The target is MsrB, a bacterial peptide methionine sulfoxide reductase, which repairs oxidized methionine in proteins. The site spans several strands and their neighboring loops, and offers a nonpolar run of leucines and proline, aromatic side chains and accessible backbone groups.

Target sequence: MSNDYRKTPEALSRLTDTQYRVTQEEGTEPAFRNAYWNNHEPGIYVDVVSGQPLFSSTDKYDSGTGWPSFTKPIEPDAVSTKKDWKLLLPRTEVRSSGADSHLGHVFPDGPRQAGGLRYCMNSAALRFVPASSLEDEGYGAYRHLFTTENQEHAS

Starting binder, a 71-residue minibinder with three helices: GPSPAEIEAQRRGAEGQVRFFRRFIENMLREVDEGNFATRANIRMLKRLLTRLLREGRYEAVSRIWAAYFG

Co-folded model of the target and the binder:
């Protein structure tokens, strides 16, 4: 499954200008004016380019930054990282492992009880798949994240 | 030009962003090795800049720095 998450010309041709700028040209969306900064619905977030699963709502939290924030990727190998620089300070860029989409950055200011990391992602790099749609969209392997017990603890 | 409501929203947004930046900067200073003088100096310079911009009411500039670093 993971090897099928590649960048294709067809996938790129379907991107909006904003999705292309973010994923292919390392652009950034405005804080508090993007699709998912305030999305609290249960589900997963997949790479808008390839459909690769990247993050789960069960790892999402309100960081106050204006971008969707997660404590960890849905799988350890879903993302890759590399160093970049802004305002003379280092950052750690996060890219999807399959399609090599720019997603955003990870910062060490996340909740300590959840590992201390904040994956700060651009919504335009992601497509939300609601928990109710996981099976129909081929993501049934992740349905277990959204049991009644898990939903109660995730809130 | 922007309405009074839009100006107030810009102010509240920038104040929230500066509060977040201050927390973030304090955490960075704790985590960056004491011997890494260049990085620590850059962090302090950013703190001074944000403090000055907020004091001067330059909320759009605060938001631009926010988006540049955290986006």
């Amino acid at each position: 499954m993971s090897n099928d998450y590649r960048k294709t010309p067809e996938a790129l041709s379907r991107l909006t200008d904003t999705q292309y700028r973010v994923t292919q040209e390392e652009g950034t969306e405005p804080a508090f004016r993007n699709a998912y900064w305030n999305n609290h619905e249960p589900g997963i977030y997949v790479d808008v380019v390839s459909g690769q699963p990247l993050f789960s709502s069960t790892d999402k939290y309100d960081s106050g930054t204006g971008w969707p924030s997660f404590t960890k990727p849905i799988e350890p190998d879903a993302v890759s990282t590399k160093k970049d620089w802004k305002l003379l300070l280092p950052r750690t860029e996060v890219r999807s492992s399959g399609a090599d989409s720019h997603l955003g950055h990870v910062f060490p200011d996340g909740p300590r009880q959840a590992g201390g990391l904040r994956y700060c992602m651009n919504s335009a790099a992601l497509r939300f798949v609601p928990a109710s749609s996981l099976e129909d969209e081929g993501y049934g392997a992740y349905r277990h994240l959204f049991t009644t017990e898990n939903q109660e603890h995730a809130s | 030009g922007p309405s009074p409501a839009e100006i107030e929203a810009q102010r509240r947004g920038a104040e929230g962003q500066v509060r977040f930046f201050r927390r973030f900067i304090e955490n960075m200073l704790r985590e960056v090795d004491e011997g890494n003088f260049a990085t620590r100096a850059n962090i302090r310079m950013l703190k001074r800049l944000l403090t000055r911009l907020l004091r001067e009411g330059r909320y759009e500039a605060v938001s631009r720095i926010w988006a540049a670093y955290f986006g």

Every structure and outcome here is computed, and none comes from a binding measurement.

At the start, binder helix 1 rests Phe20 and Phe24 on a target surface that includes Thr65, Phe107 and Asp109. Helix 2 lies along the target's leucine loop, Leu87 to Leu89. Helix 3 sets Trp66 against target Thr65 and Trp67, and Tyr69 among target Lys86, Leu89, Arg91 and Phe107. All changes are in the binder, and each mutant is built on and compared with the template, the best design so far.

The first mutant changes asparagine 42 to leucine and alanine 67 to glutamate, and predicted binding stays about the same. On helix 2, Leu42 still touches target Leu88 but cannot make asparagine's hydrogen bond to its backbone. On helix 3, Glu67 keeps contact with target Trp67, reaches Pro30 and hydrogen-bonds to the Ala31 backbone. The loss and gain may cancel, or both may matter little. Neither change is kept.

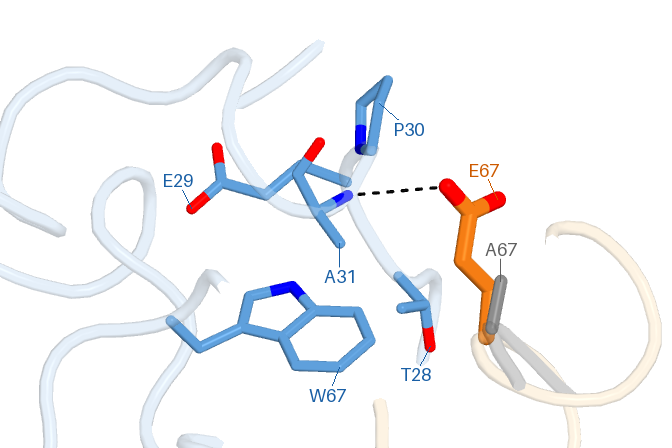
Alanine 67 to glutamate near target Pro30, Ala31 and Trp67, with the old side chain gray, the new one orange and target residues blue. In every panel, a dashed line is a polar contact in that particular model; only those that persist from model to model count as bonds in the text.

Changing threonine 39 to leucine, on helix 2, is predicted to improve binding greatly. Threonine only grazes target Leu89 and Pro90, whereas leucine settles against Pro90. Elsewhere, binder Phe21 gains contact with target Leu87, and binder Ile43 loses its packing against target Leu89. A longer, wholly nonpolar side chain probably suits the proline ring better than a short one bearing a hydroxyl. This mutant becomes the template.

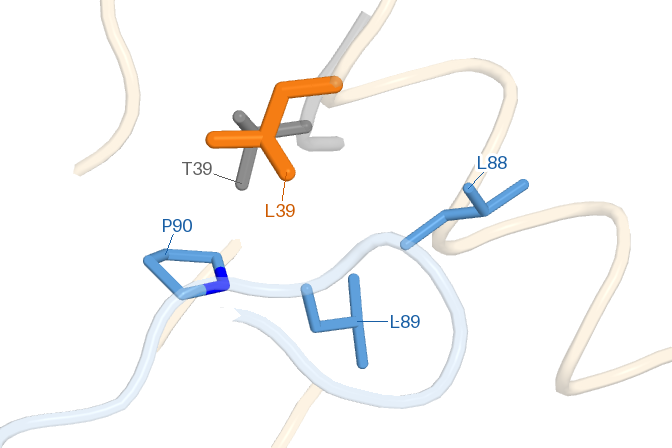
Threonine 39 to leucine, beside target Leu88, Leu89 and Pro90.

With tyrosine 69 changed to histidine, on helix 3, the design is far less likely to bind, by the model. Tyr69 packs against target Lys86, Leu89, Arg91 and Phe107, hydrogen-bonds to the Pro90 backbone, and bonds through its own backbone to Arg91. The mutant cannot be placed reliably, so its contacts are unknown. Histidine's smaller, more polar ring plausibly cannot supply the same packing and reach. Tyr69 stays.

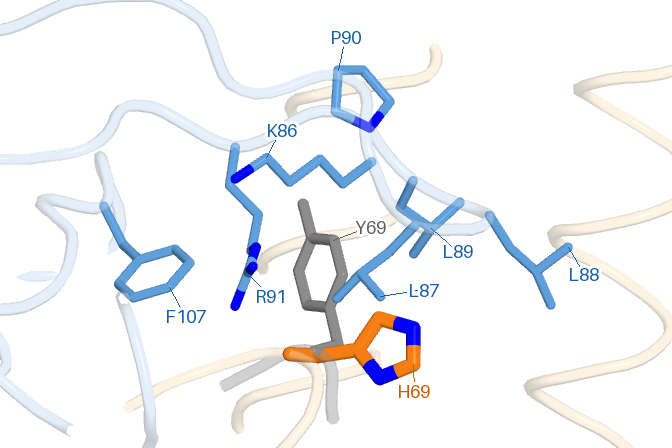
Tyrosine 69 to histidine, among target Lys86, Leu89, Pro90, Arg91 and Phe107.

The next mutant pairs leucine 39 to methionine with tryptophan 66 to histidine, and is predicted to bind much more weakly. In the template, Leu39 covers target Pro90 and Trp66 lies on target Thr65 and Trp67; the mutant yields no trustworthy complex. A more flexible chain at 39 or a smaller ring at 66 could be responsible, but their effects cannot be separated. Both are dropped.

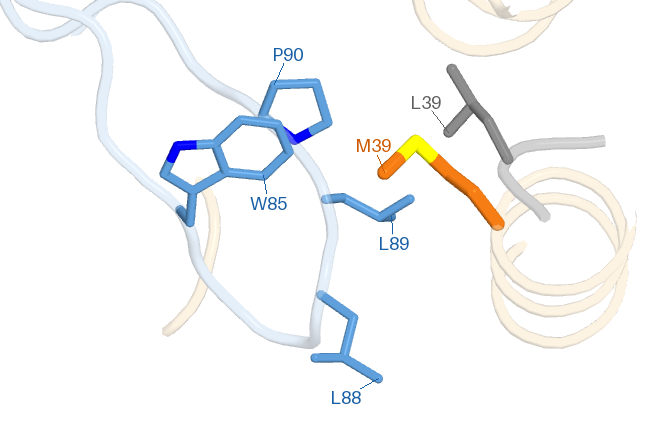
Leucine 39 to methionine, with target Trp85, Leu88, Leu89 and Pro90.

Leucine 46 to methionine, on helix 2, gives a mutant predicted to bind more tightly. Leu46 only brushes target Leu89 in the template, while Met46 lies against both Leu87 and Leu89. Binder Phe21 also shifts from target Leu87 to Leu89. Methionine's longer, unbranched chain can probably bend to fit the leucine loop while keeping the contact nonpolar. Met46 is carried forward.

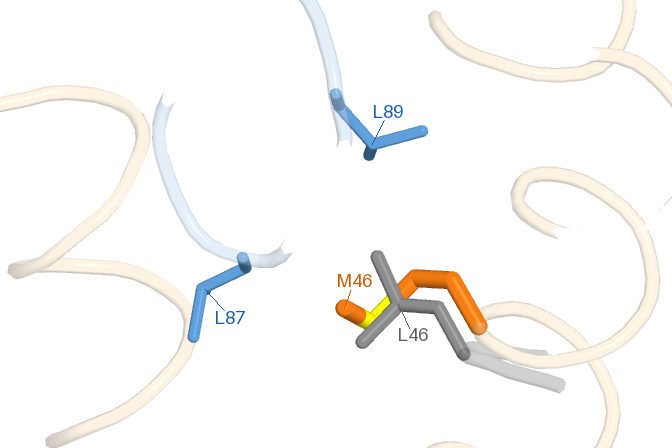
Leucine 46 to methionine, next to target Leu87 and Leu89.

Glycine 13 to leucine, on helix 1, leaves predicted binding essentially unchanged. Neither residue holds a consistent contact with the target. Leucine generally favors a helix more than glycine does, but no benefit shows here, and the template keeps Gly13.

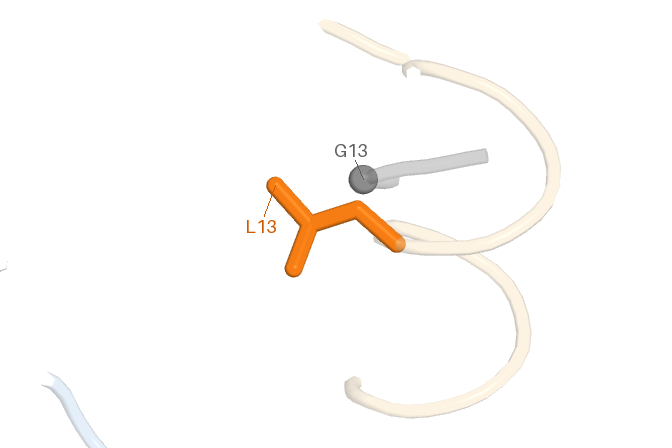
Glycine 13 to leucine, with no target residue near enough to draw.

Changing phenylalanine 20 to asparagine, also on helix 1, is predicted to impair binding. The phenyl ring rests on target Thr65, whereas asparagine loses that contact and only skims target Asp109. The likely cost is the nonpolar cover over the threonine, which a short amide cannot replace. Phe20 is retained.

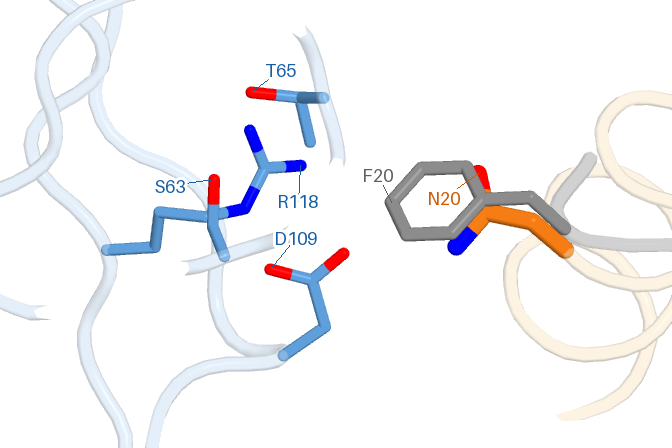
Phenylalanine 20 to asparagine, near target Ser63, Thr65, Asp109 and Arg118.

Asparagine 42 to tyrosine makes the design far less likely to bind, by the model. Asn42 touches target Leu88 and hydrogen-bonds to its backbone, and with tyrosine no dependable binding arrangement emerges. Losing the hydrogen bond seems an incomplete explanation, since leucine also loses it without evident cost, albeit alongside a second change. The bulky ring may simply not fit so close to the loop. The template is unchanged.

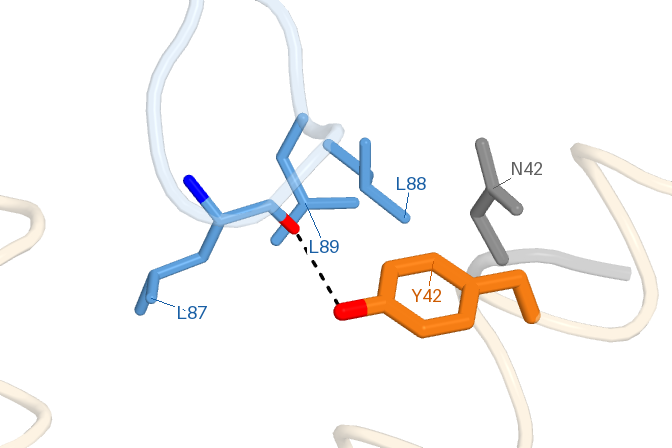
Asparagine 42 to tyrosine, beside target Leu87, Leu88 and Leu89.

At the binder's C-terminus, glycine 71 to leucine is predicted to impair binding severely. Glycine makes only glancing contact with target Thr28, Trp67, Arg91 and His105. Leucine presses against target Thr28, Glu29, Trp67, Cys120 and Asn122, and its backbone hydrogen-bonds to His105. These added contacts do not explain the result, though leucine might crowd this partly polar spot or shield its polar groups from water. The change is discarded.

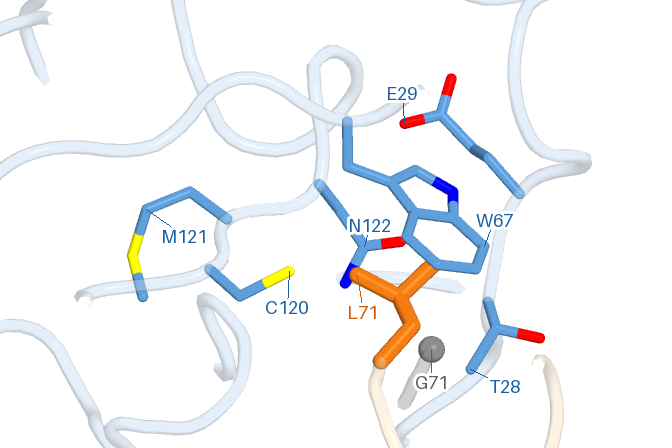
Glycine 71 to leucine, among target Thr28, Glu29, Trp67, Cys120 and Asn122.

With tryptophan 66 changed to tyrosine, on helix 3, the mutant is more likely to bind, by the model. Tyrosine preserves the packing against target Thr65 and Trp67 and adds a hydrogen bond to the Thr65 backbone. Binder Phe70 also comes into contact with target Trp67. The gain plausibly comes from keeping an aromatic face while presenting a hydroxyl to an accessible backbone group. Tyr66 joins the template.

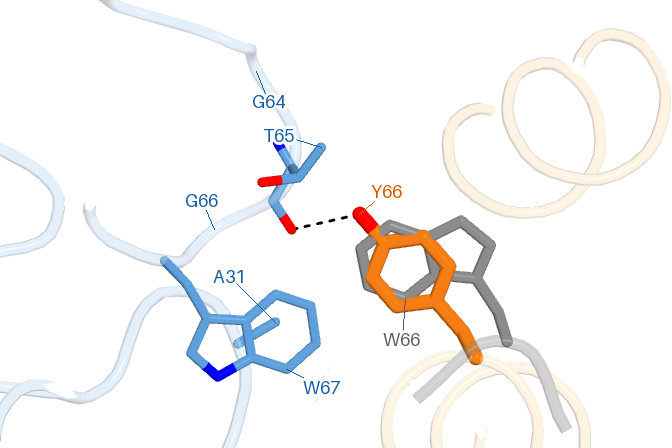
Tryptophan 66 to tyrosine, with target Ala31, Gly64, Thr65 and Trp67.

Together, tyrosine 69 to glutamine and glycine 71 to histidine give a mutant predicted to bind far more weakly. The template has Tyr69 packed and hydrogen-bonded around target Leu89, Pro90 and Arg91, and the Gly71 backbone now bonded to target His105. The mutant's placement is too uncertain to read. Either change could be at fault, since both positions have already fared poorly with other single replacements. Neither is adopted.

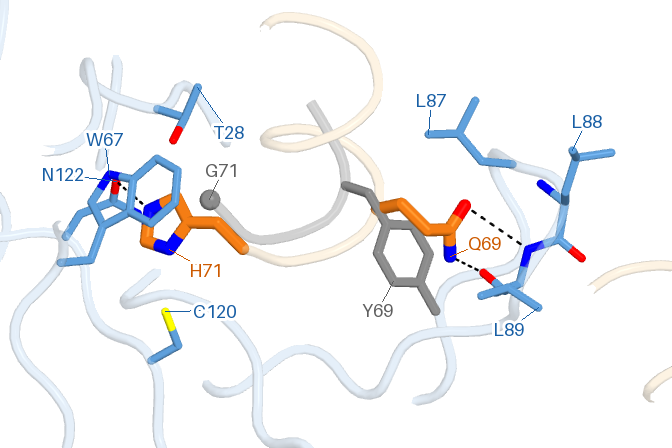
Glycine 71 to histidine and tyrosine 69 to glutamine, with target Thr28, Trp67, Leu87, Leu89 and Asn122.

Combining isoleucine 25 to leucine with glycine 71 to proline is predicted to improve binding. On helix 1, Leu25 sits against target Leu89, which isoleucine scarcely reaches. Pro71 keeps the backbone hydrogen bond to target His105 and adds packing with Trp67 and Asn122. The backbone of binder Ala67 gains a hydrogen bond to target Thr28, while binder Phe24 loses contact with target Pro108. Proline's compact ring may steady the terminus without projecting as far as leucine does, and Leu25 may fit the loop better, but neither change is tested alone. Both enter the template.

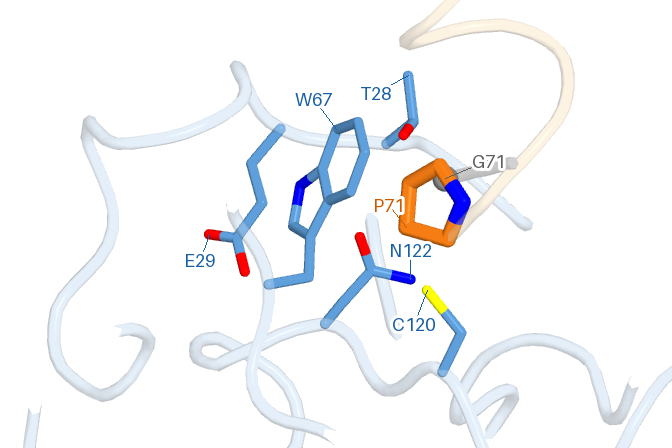
Glycine 71 to proline, among target Thr28, Glu29, Trp67, Cys120 and Asn122.

Tyrosine 69 to arginine leaves the design much less likely to bind, by the model. No credible complex is available to compare with tyrosine's packing and hydrogen bonds. Arginine is long enough, but it lacks the aromatic ring and would bring positive charge near target Lys86 and Arg91. Taken with histidine and, less directly, glutamine, this suggests that the spot needs tyrosine's particular shape and hydroxyl. Tyr69 remains.

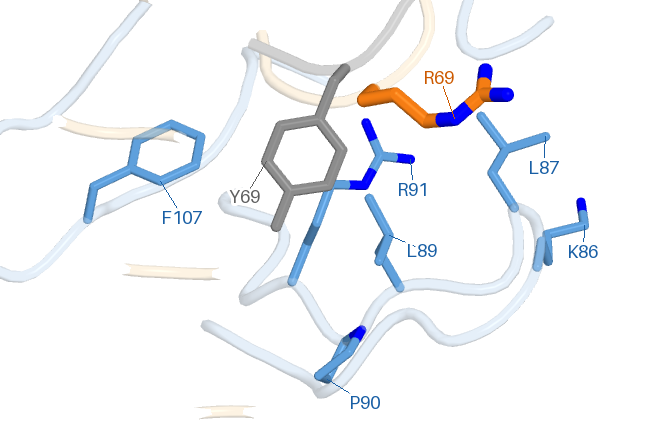
Tyrosine 69 to arginine, near target Lys86, Leu89, Pro90, Arg91 and Phe107.

Changing phenylalanine 24 to tyrosine, on helix 1, has no clear effect on predicted binding. Phenylalanine contacts target Phe107 and Asp109, and tyrosine keeps only Phe107. The ring-to-ring contact they share is probably what matters, and the hydroxyl finds no hydrogen-bond partner on the target. The template keeps Phe24.

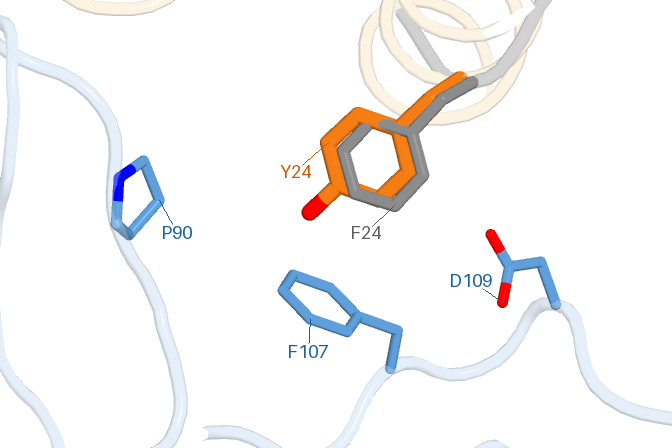
Phenylalanine 24 to tyrosine, beside target Pro90, Phe107 and Asp109.

The mutant with methionine 28 changed to tryptophan, a turn further along helix 1, is about as likely to bind as the template, by the model. Tryptophan lies on target Leu89 and Pro90, which methionine only grazes, but binder Phe21 and Leu25 both lose their contact with target Leu89. The large ring appears to trade one way of covering the loop for another. Met28 stays.

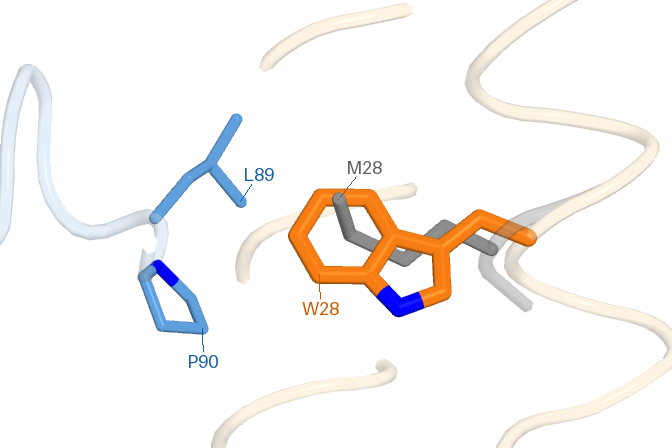
Methionine 28 to tryptophan, next to target Leu89 and Pro90.

Isoleucine 65 to tryptophan, on helix 3, is predicted neither to improve nor to impair binding. Both side chains make only marginal contact with target Leu87, so the extra bulk seems to add no useful interface. The change is not kept.

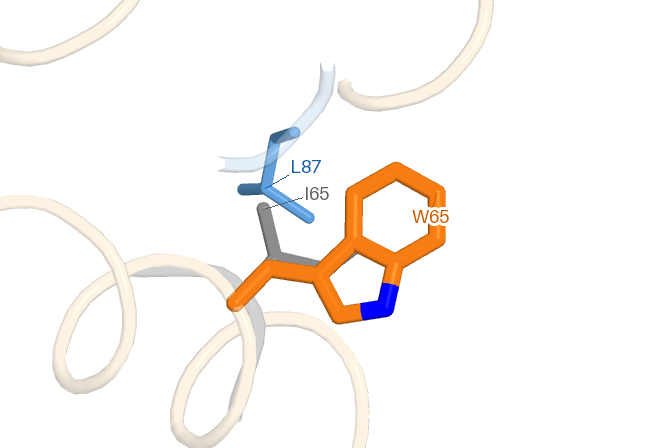
Isoleucine 65 to tryptophan, near target Leu87.

With methionine 46 changed to valine, the mutant is predicted to bind about as tightly as the template. Valine still contacts target Leu87 and Leu89. Around it, binder Phe21, Ile65 and Tyr69 gain contact with target Leu87, while binder Phe21 and Leu25 lose target Leu89. Length alone therefore seems not to explain methionine's earlier advantage over leucine, as the patch can apparently repack around a shorter residue. Met46 is retained.

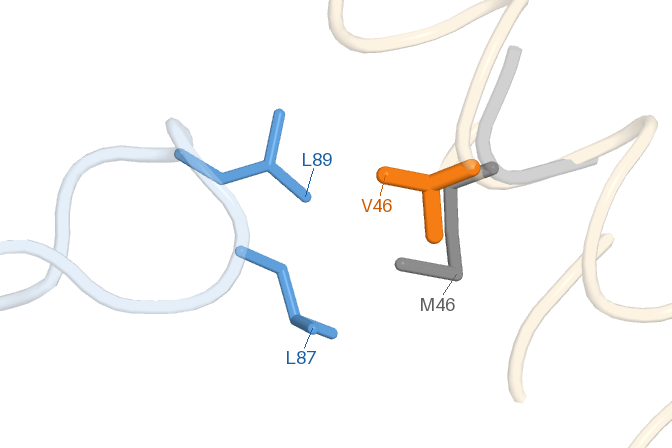
Methionine 46 to valine, with target Leu87 and Leu89.

Glycine 57 to alanine, in the loop between helices 2 and 3, makes little difference to predicted binding. Neither residue has a lasting contact with the target, and the loop appears to tolerate the added methyl group. The template stays as it is.

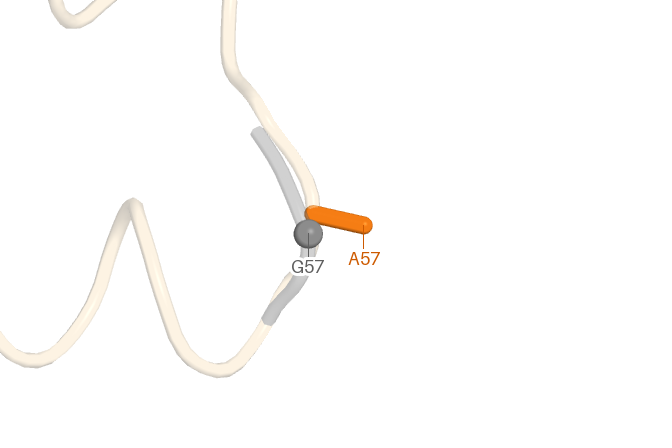
Glycine 57 to alanine, with no target residue close enough to show.

Changing isoleucine 43 to valine, on helix 2, leaves modelled binding about level. Each only brushes target Leu89, so shortening the side chain by a carbon probably removes little that the interface uses. Ile43 is kept.

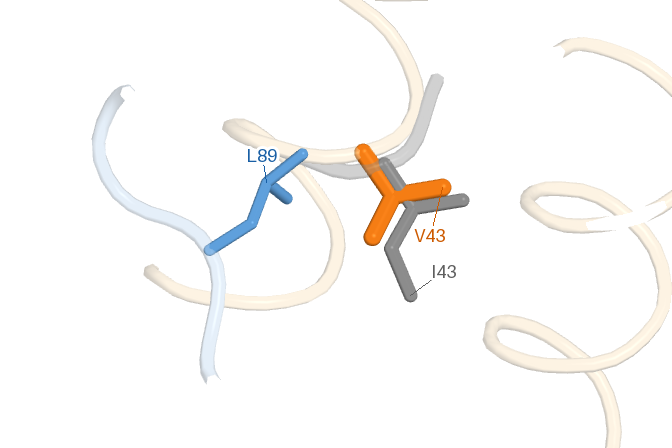
Isoleucine 43 to valine, beside target Leu89.

The best design overall is the last template, which carries isoleucine 25 to leucine, threonine 39 to leucine, leucine 46 to methionine, tryptophan 66 to tyrosine and glycine 71 to proline. By the model, it is far more likely to bind than the starting design, and its interface is predicted with confidence.

Final sequence: GPSPAEIEAQRRGAEGQVRFFRRFLENMLREVDEGNFALRANIRMMKRLLTRLLREGRYEAVSRIYAAYFP

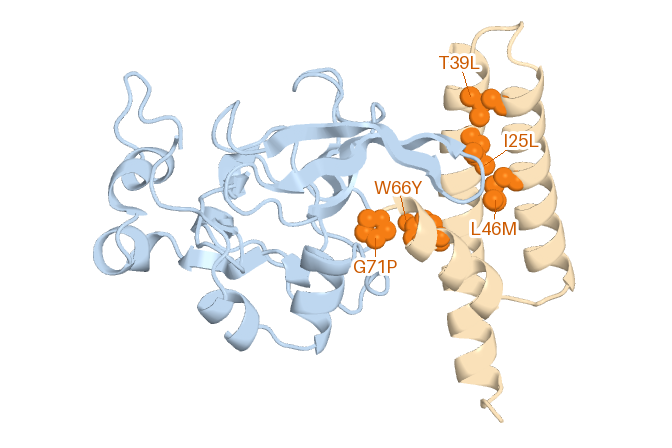
The whole final complex, with the target pale blue, the binder pale orange and the side chains that differ from the start as orange spheres.

The predictions favor a binder whose third helix combines aromatic packing with hydrogen bonds to the target's backbone. Tyrosine does this at binder position 69, bonding to target Pro90, and at 66, bonding to target Thr65. Binder Phe70 adds a ring against target Trp67 and Phe107, while the binder's backbone at 67, 68 and 71 bonds to target Thr28, Arg91 and His105, respectively. Position 71 appears to suit a compact residue, with proline favored in combination with leucine at 25.

Over the target's Leu87 to Pro90 stretch, the predictions favor nonpolar side chains: leucine at binder position 39 and methionine or valine at 46, with binder Phe21 and Leu25 alongside and a modestly sized residue such as asparagine at 42. On helix 1, they favor phenylalanine at 20 against target Thr65, and accept phenylalanine or tyrosine at 24 against target Phe107.

The changes to avoid, by the model, are replacing binder Tyr69, or placing a bulky ring at 42, leucine at 71 or a short polar residue at 20. Changes at binder positions 13, 43, 57 and 65, which touch the target little or not at all, bring no predicted gain. Extra contacts are no guarantee either, and seem to help only where the side chain's size and polarity suit the surface it meets.